Interviewer: The target is a hemerythrin-like domain-containing protein from unclassified Nitrosomonadales.

Target sequence: MDHKLYIVWKDSYCIGIPIIDEQHRCIVSIINSIHYFIEEHRELDVLNSIIDMMVQYTVIHFMTEEAMLKEAGYSHIEEHVLLHQHLIKQLKVVSHKAVQDCDVEPLMKLLKAWWLSHINHEDRKYVPFMT

Starting minibinder: NEILNRLLSQVLGSLERLARDPRYRRIAARQFRRFLARFRDSMSPELLRKRERRLRRMERRFRRWERAAQ

The two are predicted to dock like this:
Amino acid sequence: MDHKLYIVWKDSYCIGIPIIDEQHRCIVSIINSIHYFIEEHRELDVLNSIIDMMVQYTVIHFMTEEAMLKEAGYSHIEEHVLLHQHLIKQLKVVSHKAVQDCDVEPLMKLLKAWWLSHINHEDRKYVPFMT
Amino acid sequence: NEILNRLLSQVLGSLERLARDPRYRRIAARQFRRFLARFRDSMSPELLRKRERRLRRMERRFRRWERAAQ
Repeated sequence: MDHKLYIVWKDSYCIGIPIIDEQHRCIVSIINSIHYFIEEHRELDVLNSIIDMMVQYTVIHFMTEEAMLKEAGYSHIEEHVLLHQHLIKQLKVVSHKAVQDCDVEPLMKLLKAWWLSHINHEDRKYVPFMT
Repeated sequence: NEILNRLLSQVLGSLERLARDPRYRRIAARQFRRFLARFRDSMSPELLRKRERRLRRMERRFRRWERAAQ
């Protein structure tokens, strides 16, 4: 069975905050599972459940991160929350359309582009507040 | 389905580890309950029955942690 990953985790994606790094790894794992499942099967019930889990875990992660940033006094937390809210709106629309059209490619592109940019740029900005 | 089971274990494990920190235990418990409610709505009754005992055990564990944080 071919196990090609859509996103290959790199050590450079770790920001040094164990809970956050773990949740980022989980996000990538779910994304890769959607990719793998499309290449293997057509059972829409299962695929839709995995996509819903992606959306729900994104919400969980954002609430976790925002709570930790609030506790740390991150000075740009309001801007960070706006980025999270914008993604949630996009995810709901794009995931619904992916299920409706039976075509996950736009969803996969959004997930990869957004998460890699967010992890590597936006999430780095708060690290000094969390040490 | 093996993939779905694996992902569920990852999500619940992540929330359990978050709940070990008293500062975040209440939010972890709230997110656990929200996730379970959504998960139950998205899965077939047969699949849910196979996992119900484990999910209830996890729920009781989070409730104990939530009470301990008060």

Every structure and every verdict on binding here is computed, not measured.

The first step is N1D/L15F in the binder. What do the old residues touch?

Designer: N1 rests on target V46, and L15 on target I60. By the model, the variant is less likely to bind, so the start remains the parent, our best design so far. D1 has no steady contact, F15 still meets I60, and binder L4 leaves target S49. The loosened N-terminus may be the cost, but the mutations are not separated.

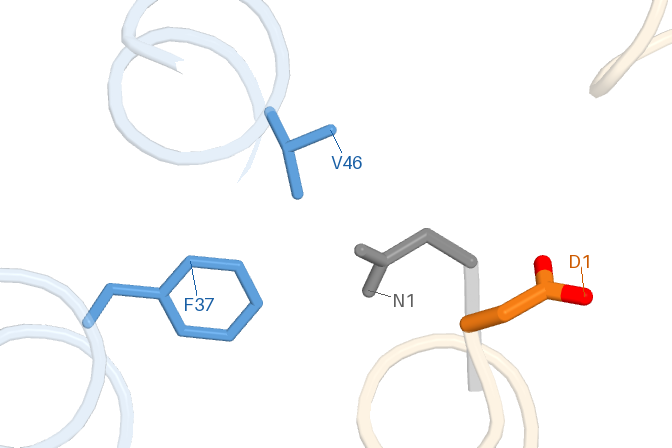
N1D near target F37 and V46, with the old side chain gray, the new one orange and target residues blue. Throughout, dashed lines are the polar contacts of just the one model drawn; the description keeps to bonds found in a majority of the models.

Interviewer: What about I3V/I27T/R38E?

Designer: I3 lies against target Y36 and F37, I27 grazes A67, and R38 touches Q56 and forms a salt bridge with D52. Predicted binding is about unchanged, and the parent stays. V3 keeps only F37, T27 settles on A67, and E38 keeps Q56. The salt bridge goes, though a new hydrogen bond from binder S42 to target D52 may compensate.

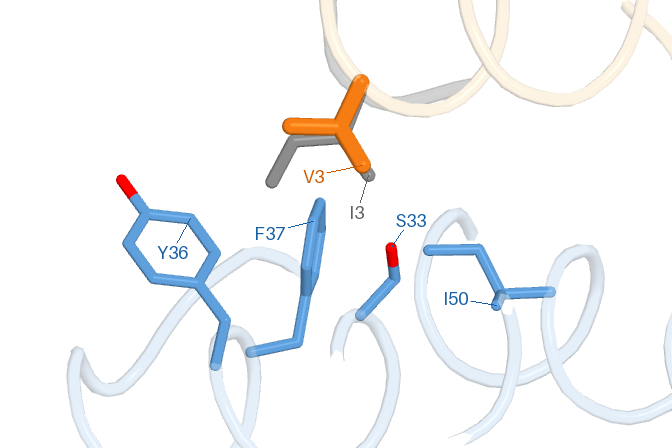
I3V with target S33, Y36, F37 and I50.

Interviewer: And Q31Y/R38N?

Designer: Q31 sits on target I60 and M63, while R38 pairs with D52. The model rates this variant less likely to bind. Y31 adds target V59, and N38 hydrogen-bonds to Q56 but loses D52. Since the previous step tolerated losing that bridge, the bulky tyrosine is a suspect, though an unproven one.

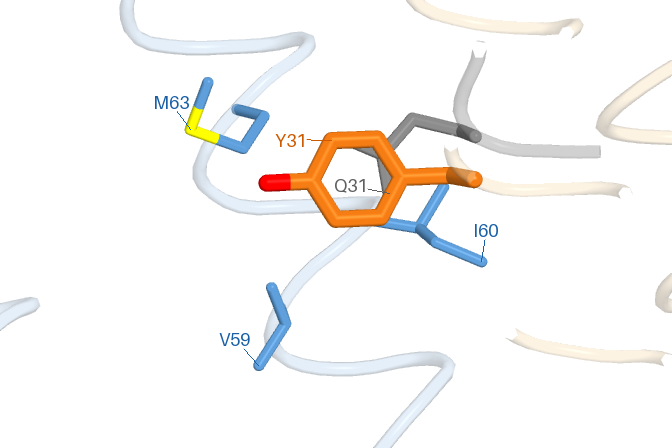
Q31Y with target V59, I60 and M63.

Interviewer: What does L7S do?

Designer: L7 nestles among target S29, I30, S33, I50 and M53. The modelled chance of binding hardly moves, and L7 stays. S7 hydrogen-bonds to S33 and keeps M53, while binder Y24 gains a hydrogen bond to target E71. Polar contacts may offset the lost packing.

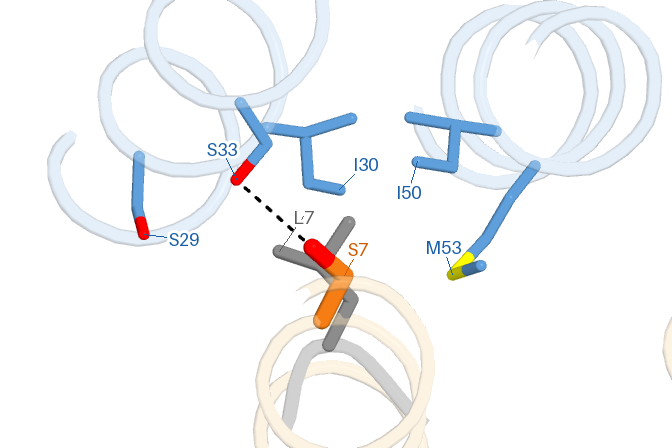
L7S with target S29, I30, S33, I50 and M53.

Interviewer: How about S14F?

Designer: S14 hydrogen-bonds to target Y57. With phenylalanine, the design is far less likely to bind, by the model. F14 presses against target Q23, Y57 and I60 but cannot make that bond, and binder V11 loses target M53. The site probably suits a small polar residue, and a ring disturbs the helix's seating.

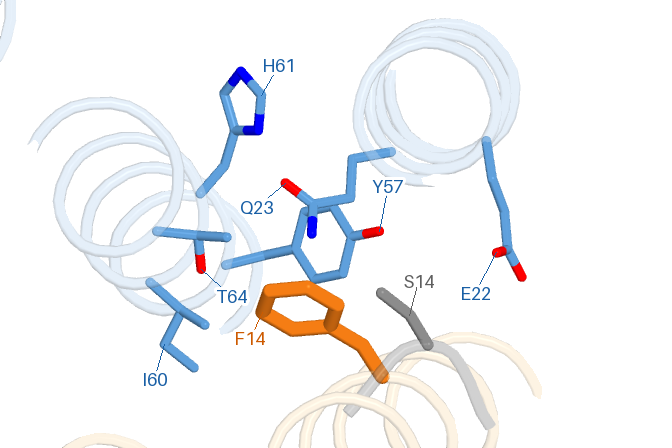
S14F with target Q23, Y57, I60 and their neighbours.

Interviewer: Next is R23Y/R34N/R38Y.

Designer: R23 brushes target E71, R34 skims Q56 and V59, and R38 bridges to D52. The predicted likelihood of binding drops sharply. Y23 lies on E71, N34 has no steady partner, and Y38 hydrogen-bonds to D52 while touching Q56. Removing so much positive charge, some of it beside target acids, may explain the drop, but no single mutation can be blamed.

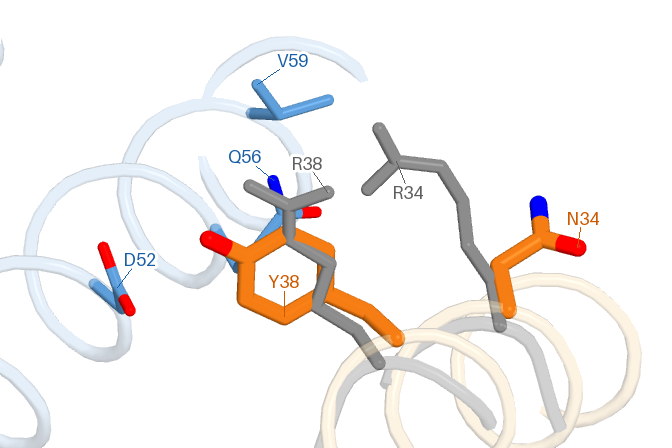
R38Y and R34N with target D52, Q56 and V59.

Interviewer: And I27L?

Designer: I27 only just reaches target A67. The model finds the leucine version more likely to bind, and it becomes the parent. L27 rests on target M63 instead. Leucine branches farther from the backbone, which plausibly lets it meet the nonpolar methionine, and it also suits a helix well.

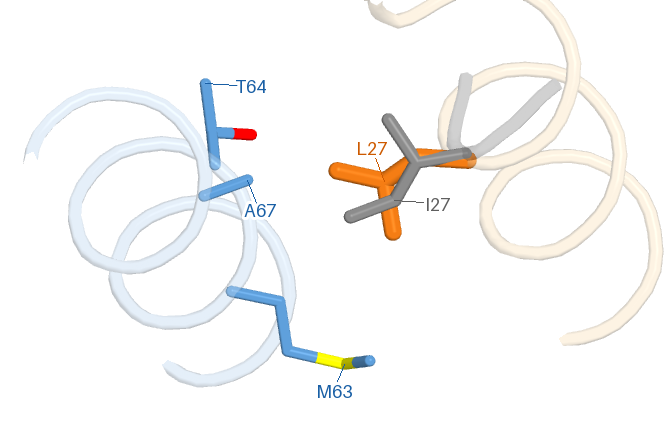
I27L with target M63, T64 and A67.

Interviewer: What happens with V11I?

Designer: V11 contacts target M53 and Y57. The variant is about as likely to bind as the parent, by the model, and is not kept. I11 holds both partners and adds I30. The extra carbon seems to fit without helping much.

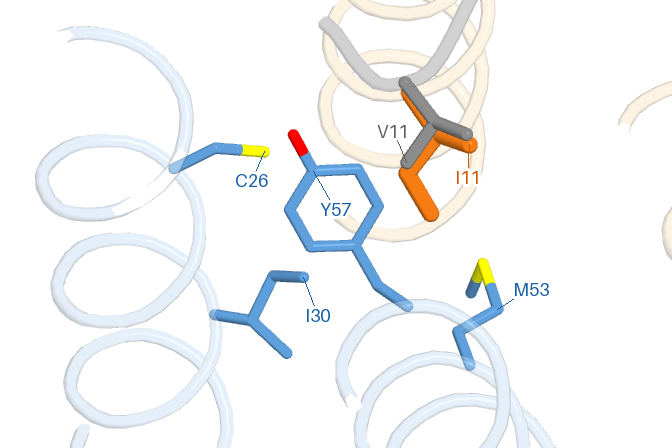
V11I with target C26, I30, M53 and Y57.

Interviewer: Now R17Y/Y24F.

Designer: R17 forms a salt bridge with target E22, and Y24 covers A67 and M68. The prediction stays roughly level, so the parent stands. Y17 moves to target I19, while F24 keeps both contacts. Ring packing may replace the bridge, and the hydroxyl at 24 looks dispensable here.

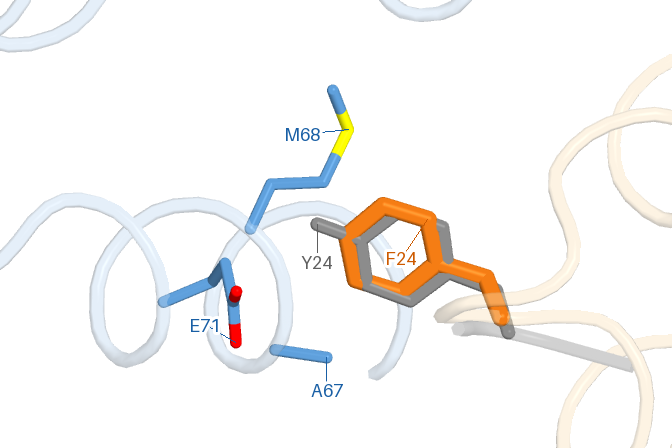
Y24F with target A67, M68 and E71.

Interviewer: What about S44A?

Designer: S44, in a binder loop, hydrogen-bonds to target D45. The model sees no real change in the chance of binding, and serine stays. A44 loses the bond and just skims target S49. A bond this peripheral probably contributes little, as water can replace it.

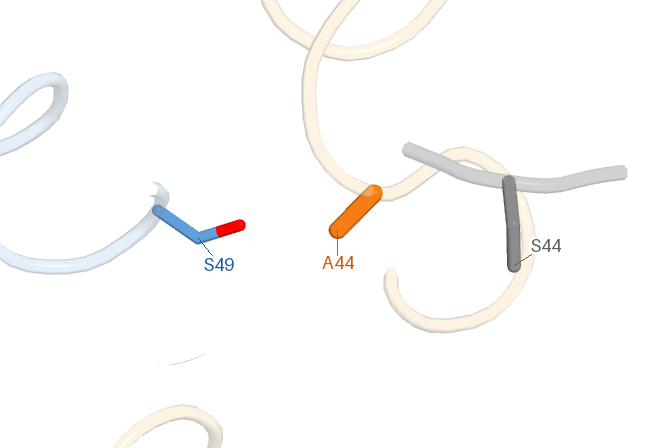
S44A near target S49, with the old binder laid onto the new pose.

Interviewer: And S14T/Q31S?

Designer: S14 touches and hydrogen-bonds to target Y57, and Q31 lies over I60 and M63. This pair is more likely to bind, by the model, and gives the new parent. T14 stays against Y57 and hydrogen-bonds to target E22 and Q23, while S31 makes only glancing contact. Threonine keeps a hydroxyl and adds just a methyl, which may suit a site where phenylalanine fared badly. Shrinking residue 31 could also be responsible.

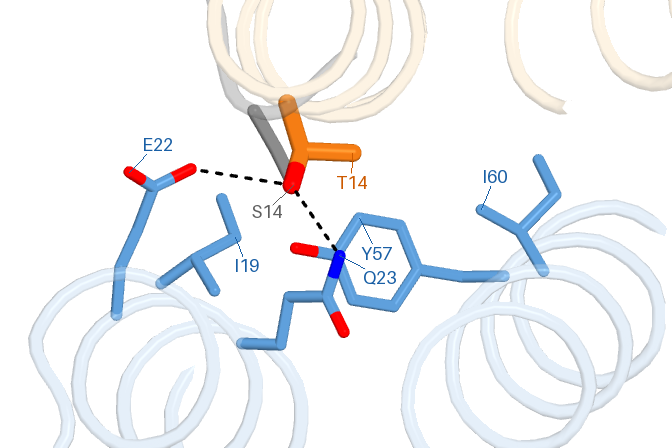
S14T with target E22, Q23, Y57 and their neighbours.

Interviewer: How does L18Y/Y24E/F35S fare?

Designer: L18 sits on target T64, Y24 on A67 and M68, and F35 on M53 and Q56. Binding becomes far less likely in the model. It cannot place the binder with confidence, so new contacts are unknown. Trading aromatic rings for polar groups while enlarging residue 18 probably disrupts the nonpolar face, though the individual effects are unresolved.

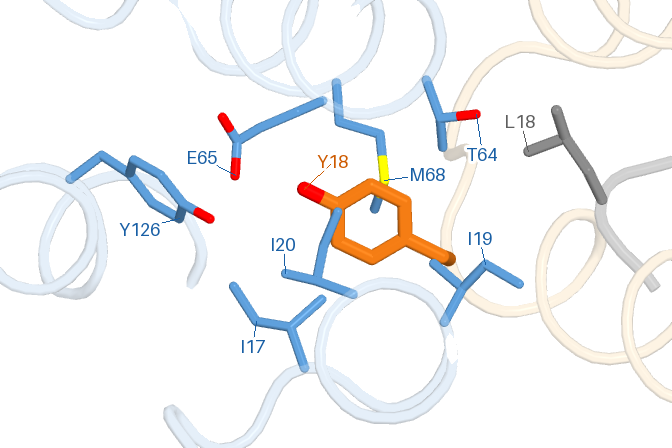
L18Y, with the variant laid onto the parent's pose, near target I19, T64, M68 and their neighbours.

Interviewer: What does L27R do?

Designer: L27 leans on target M63. The modelled odds of binding are much the same, and leucine stays. R27 touches both M63 and A67, so arginine's long carbon stem can apparently stand in for leucine.

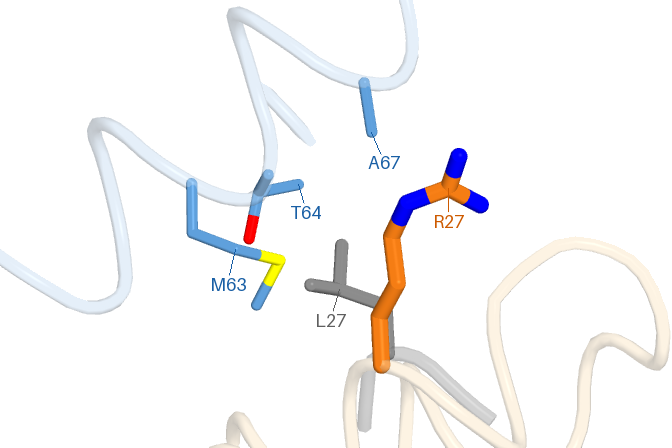
L27R with target M63, T64 and A67.

Interviewer: Next comes V11I/L18I/D21N.

Designer: In this parent, V11 touches target Y57, L18 touches T64, and D21 has no steady partner. The model judges the variant more likely to bind, so it takes over as parent. I11 regains target M53, I18 keeps T64, and N21 remains unengaged. Binder R23 now meets target E71. Better packing or one less negative charge could help. V11I alone was neutral in an earlier parent, and the credit cannot be assigned.

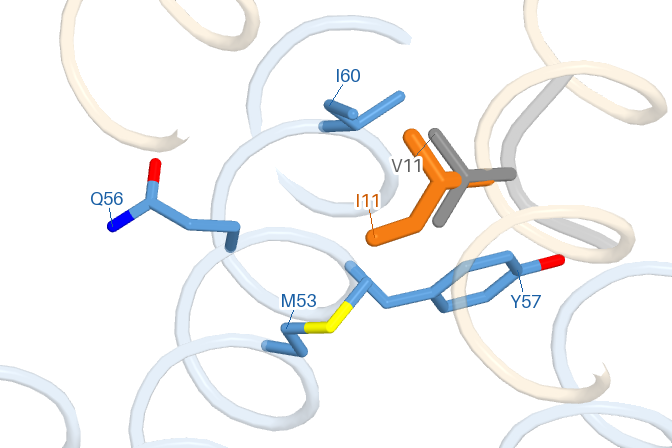
V11I with target M53, Q56, Y57 and I60.

Interviewer: And N5D?

Designer: N5 has no lasting contact with the target. Predicted binding is essentially unchanged, and the parent is retained. D5 has no partner either, so its charge probably faces solvent.

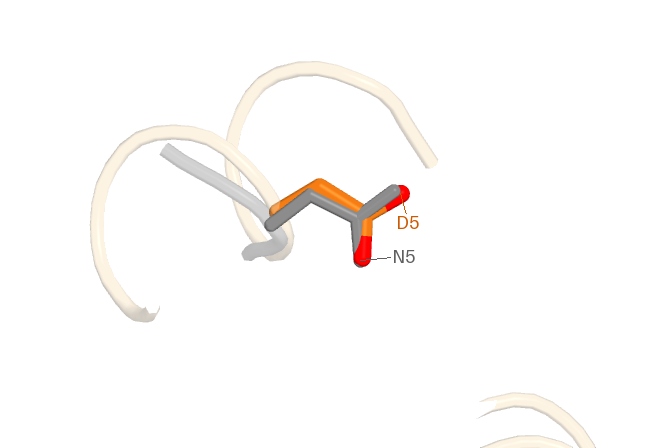
N5D, with no target residue close enough to draw.

Interviewer: What about I18M?

Designer: I18 rests on target T64. Methionine leaves the design less likely to bind, by the model. M18 still reaches T64, but binder T14 no longer packs against target Y57, and binder L4 trades target I50 for M53. A longer, more flexible side chain may seat the helix less well than a compact, branched one.

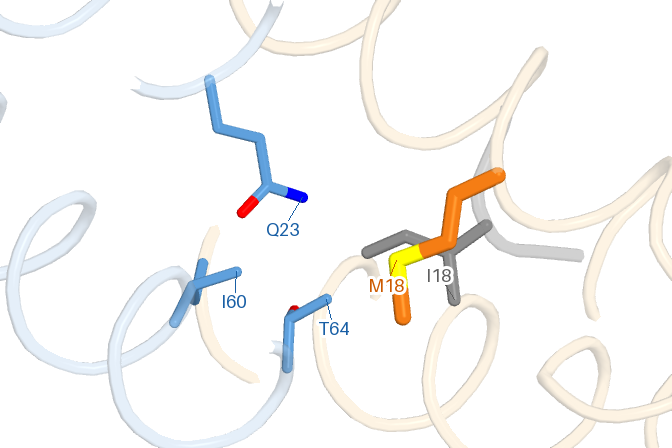
I18M with target Q23, I60 and T64.

Interviewer: And I3L/R17F?

Designer: I3 fits against target S33, I34, F37 and I50, and R17 pairs with E22. The model makes this variant less likely to bind. L3 keeps the same partners, while F17 gives up the salt bridge for target I19. Tyrosine made that trade earlier without a net cost, so the contacts do not fully explain the decline.

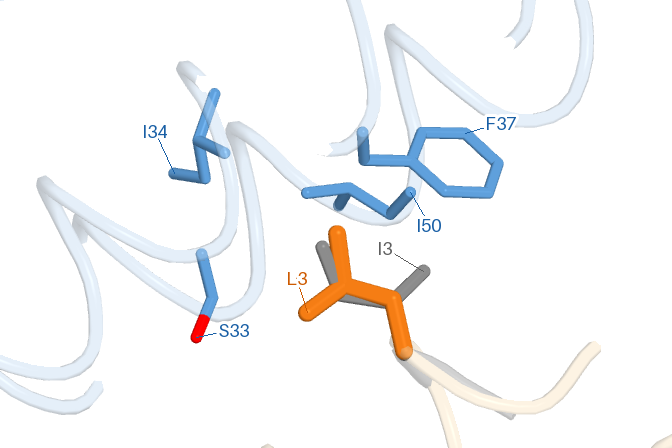
I3L with target S33, I34, F37 and I50.

Interviewer: Which design comes out best?

Designer: The one carrying V11I/S14T/L18I/D21N/I27L/Q31S. It has a confidently predicted interface and is far more likely to bind than the start, by the model.

Final sequence: NEILNRLLSQILGTLERIARNPRYRRLAARSFRRFLARFRDSMSPELLRKRERRLRRMERRFRRWERAAQ

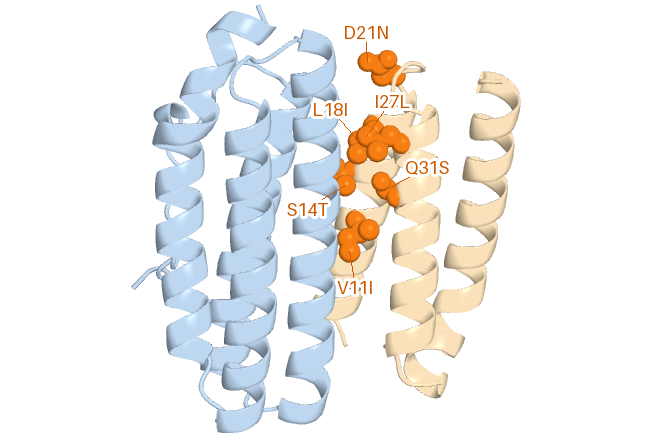
The final complex, with the target pale blue, the binder pale orange and side chains that differ from the start as orange spheres.

Interviewer: So what does this target want from a binder?

Designer: The predictions favor a mostly nonpolar face against its helices. Binder I3, L4, L7 and I11 run along target F37, I50, M53 and Y57, although position 7 tolerates serine. Binder L15 meets target I60, and F35 and F39 flank target M53. Farther along, they favor a compact, branched residue at 18 against target T64, a ring at 24 over A67 and M68, and a side chain at 27 that reaches M63.

Position 14 appears to need a small hydroxyl-bearing residue near target Q23 and Y57, and serine suffices at 31. Binder R17, R23 and R38 pair with target E22, E71 and D52, though no salt bridge is shown to be essential by itself.

The predictions argue against phenylalanine at 14 and methionine at 18. Judging from combined mutations, they also discourage removing several arginines at once, or making 24 and 35 polar while enlarging 18.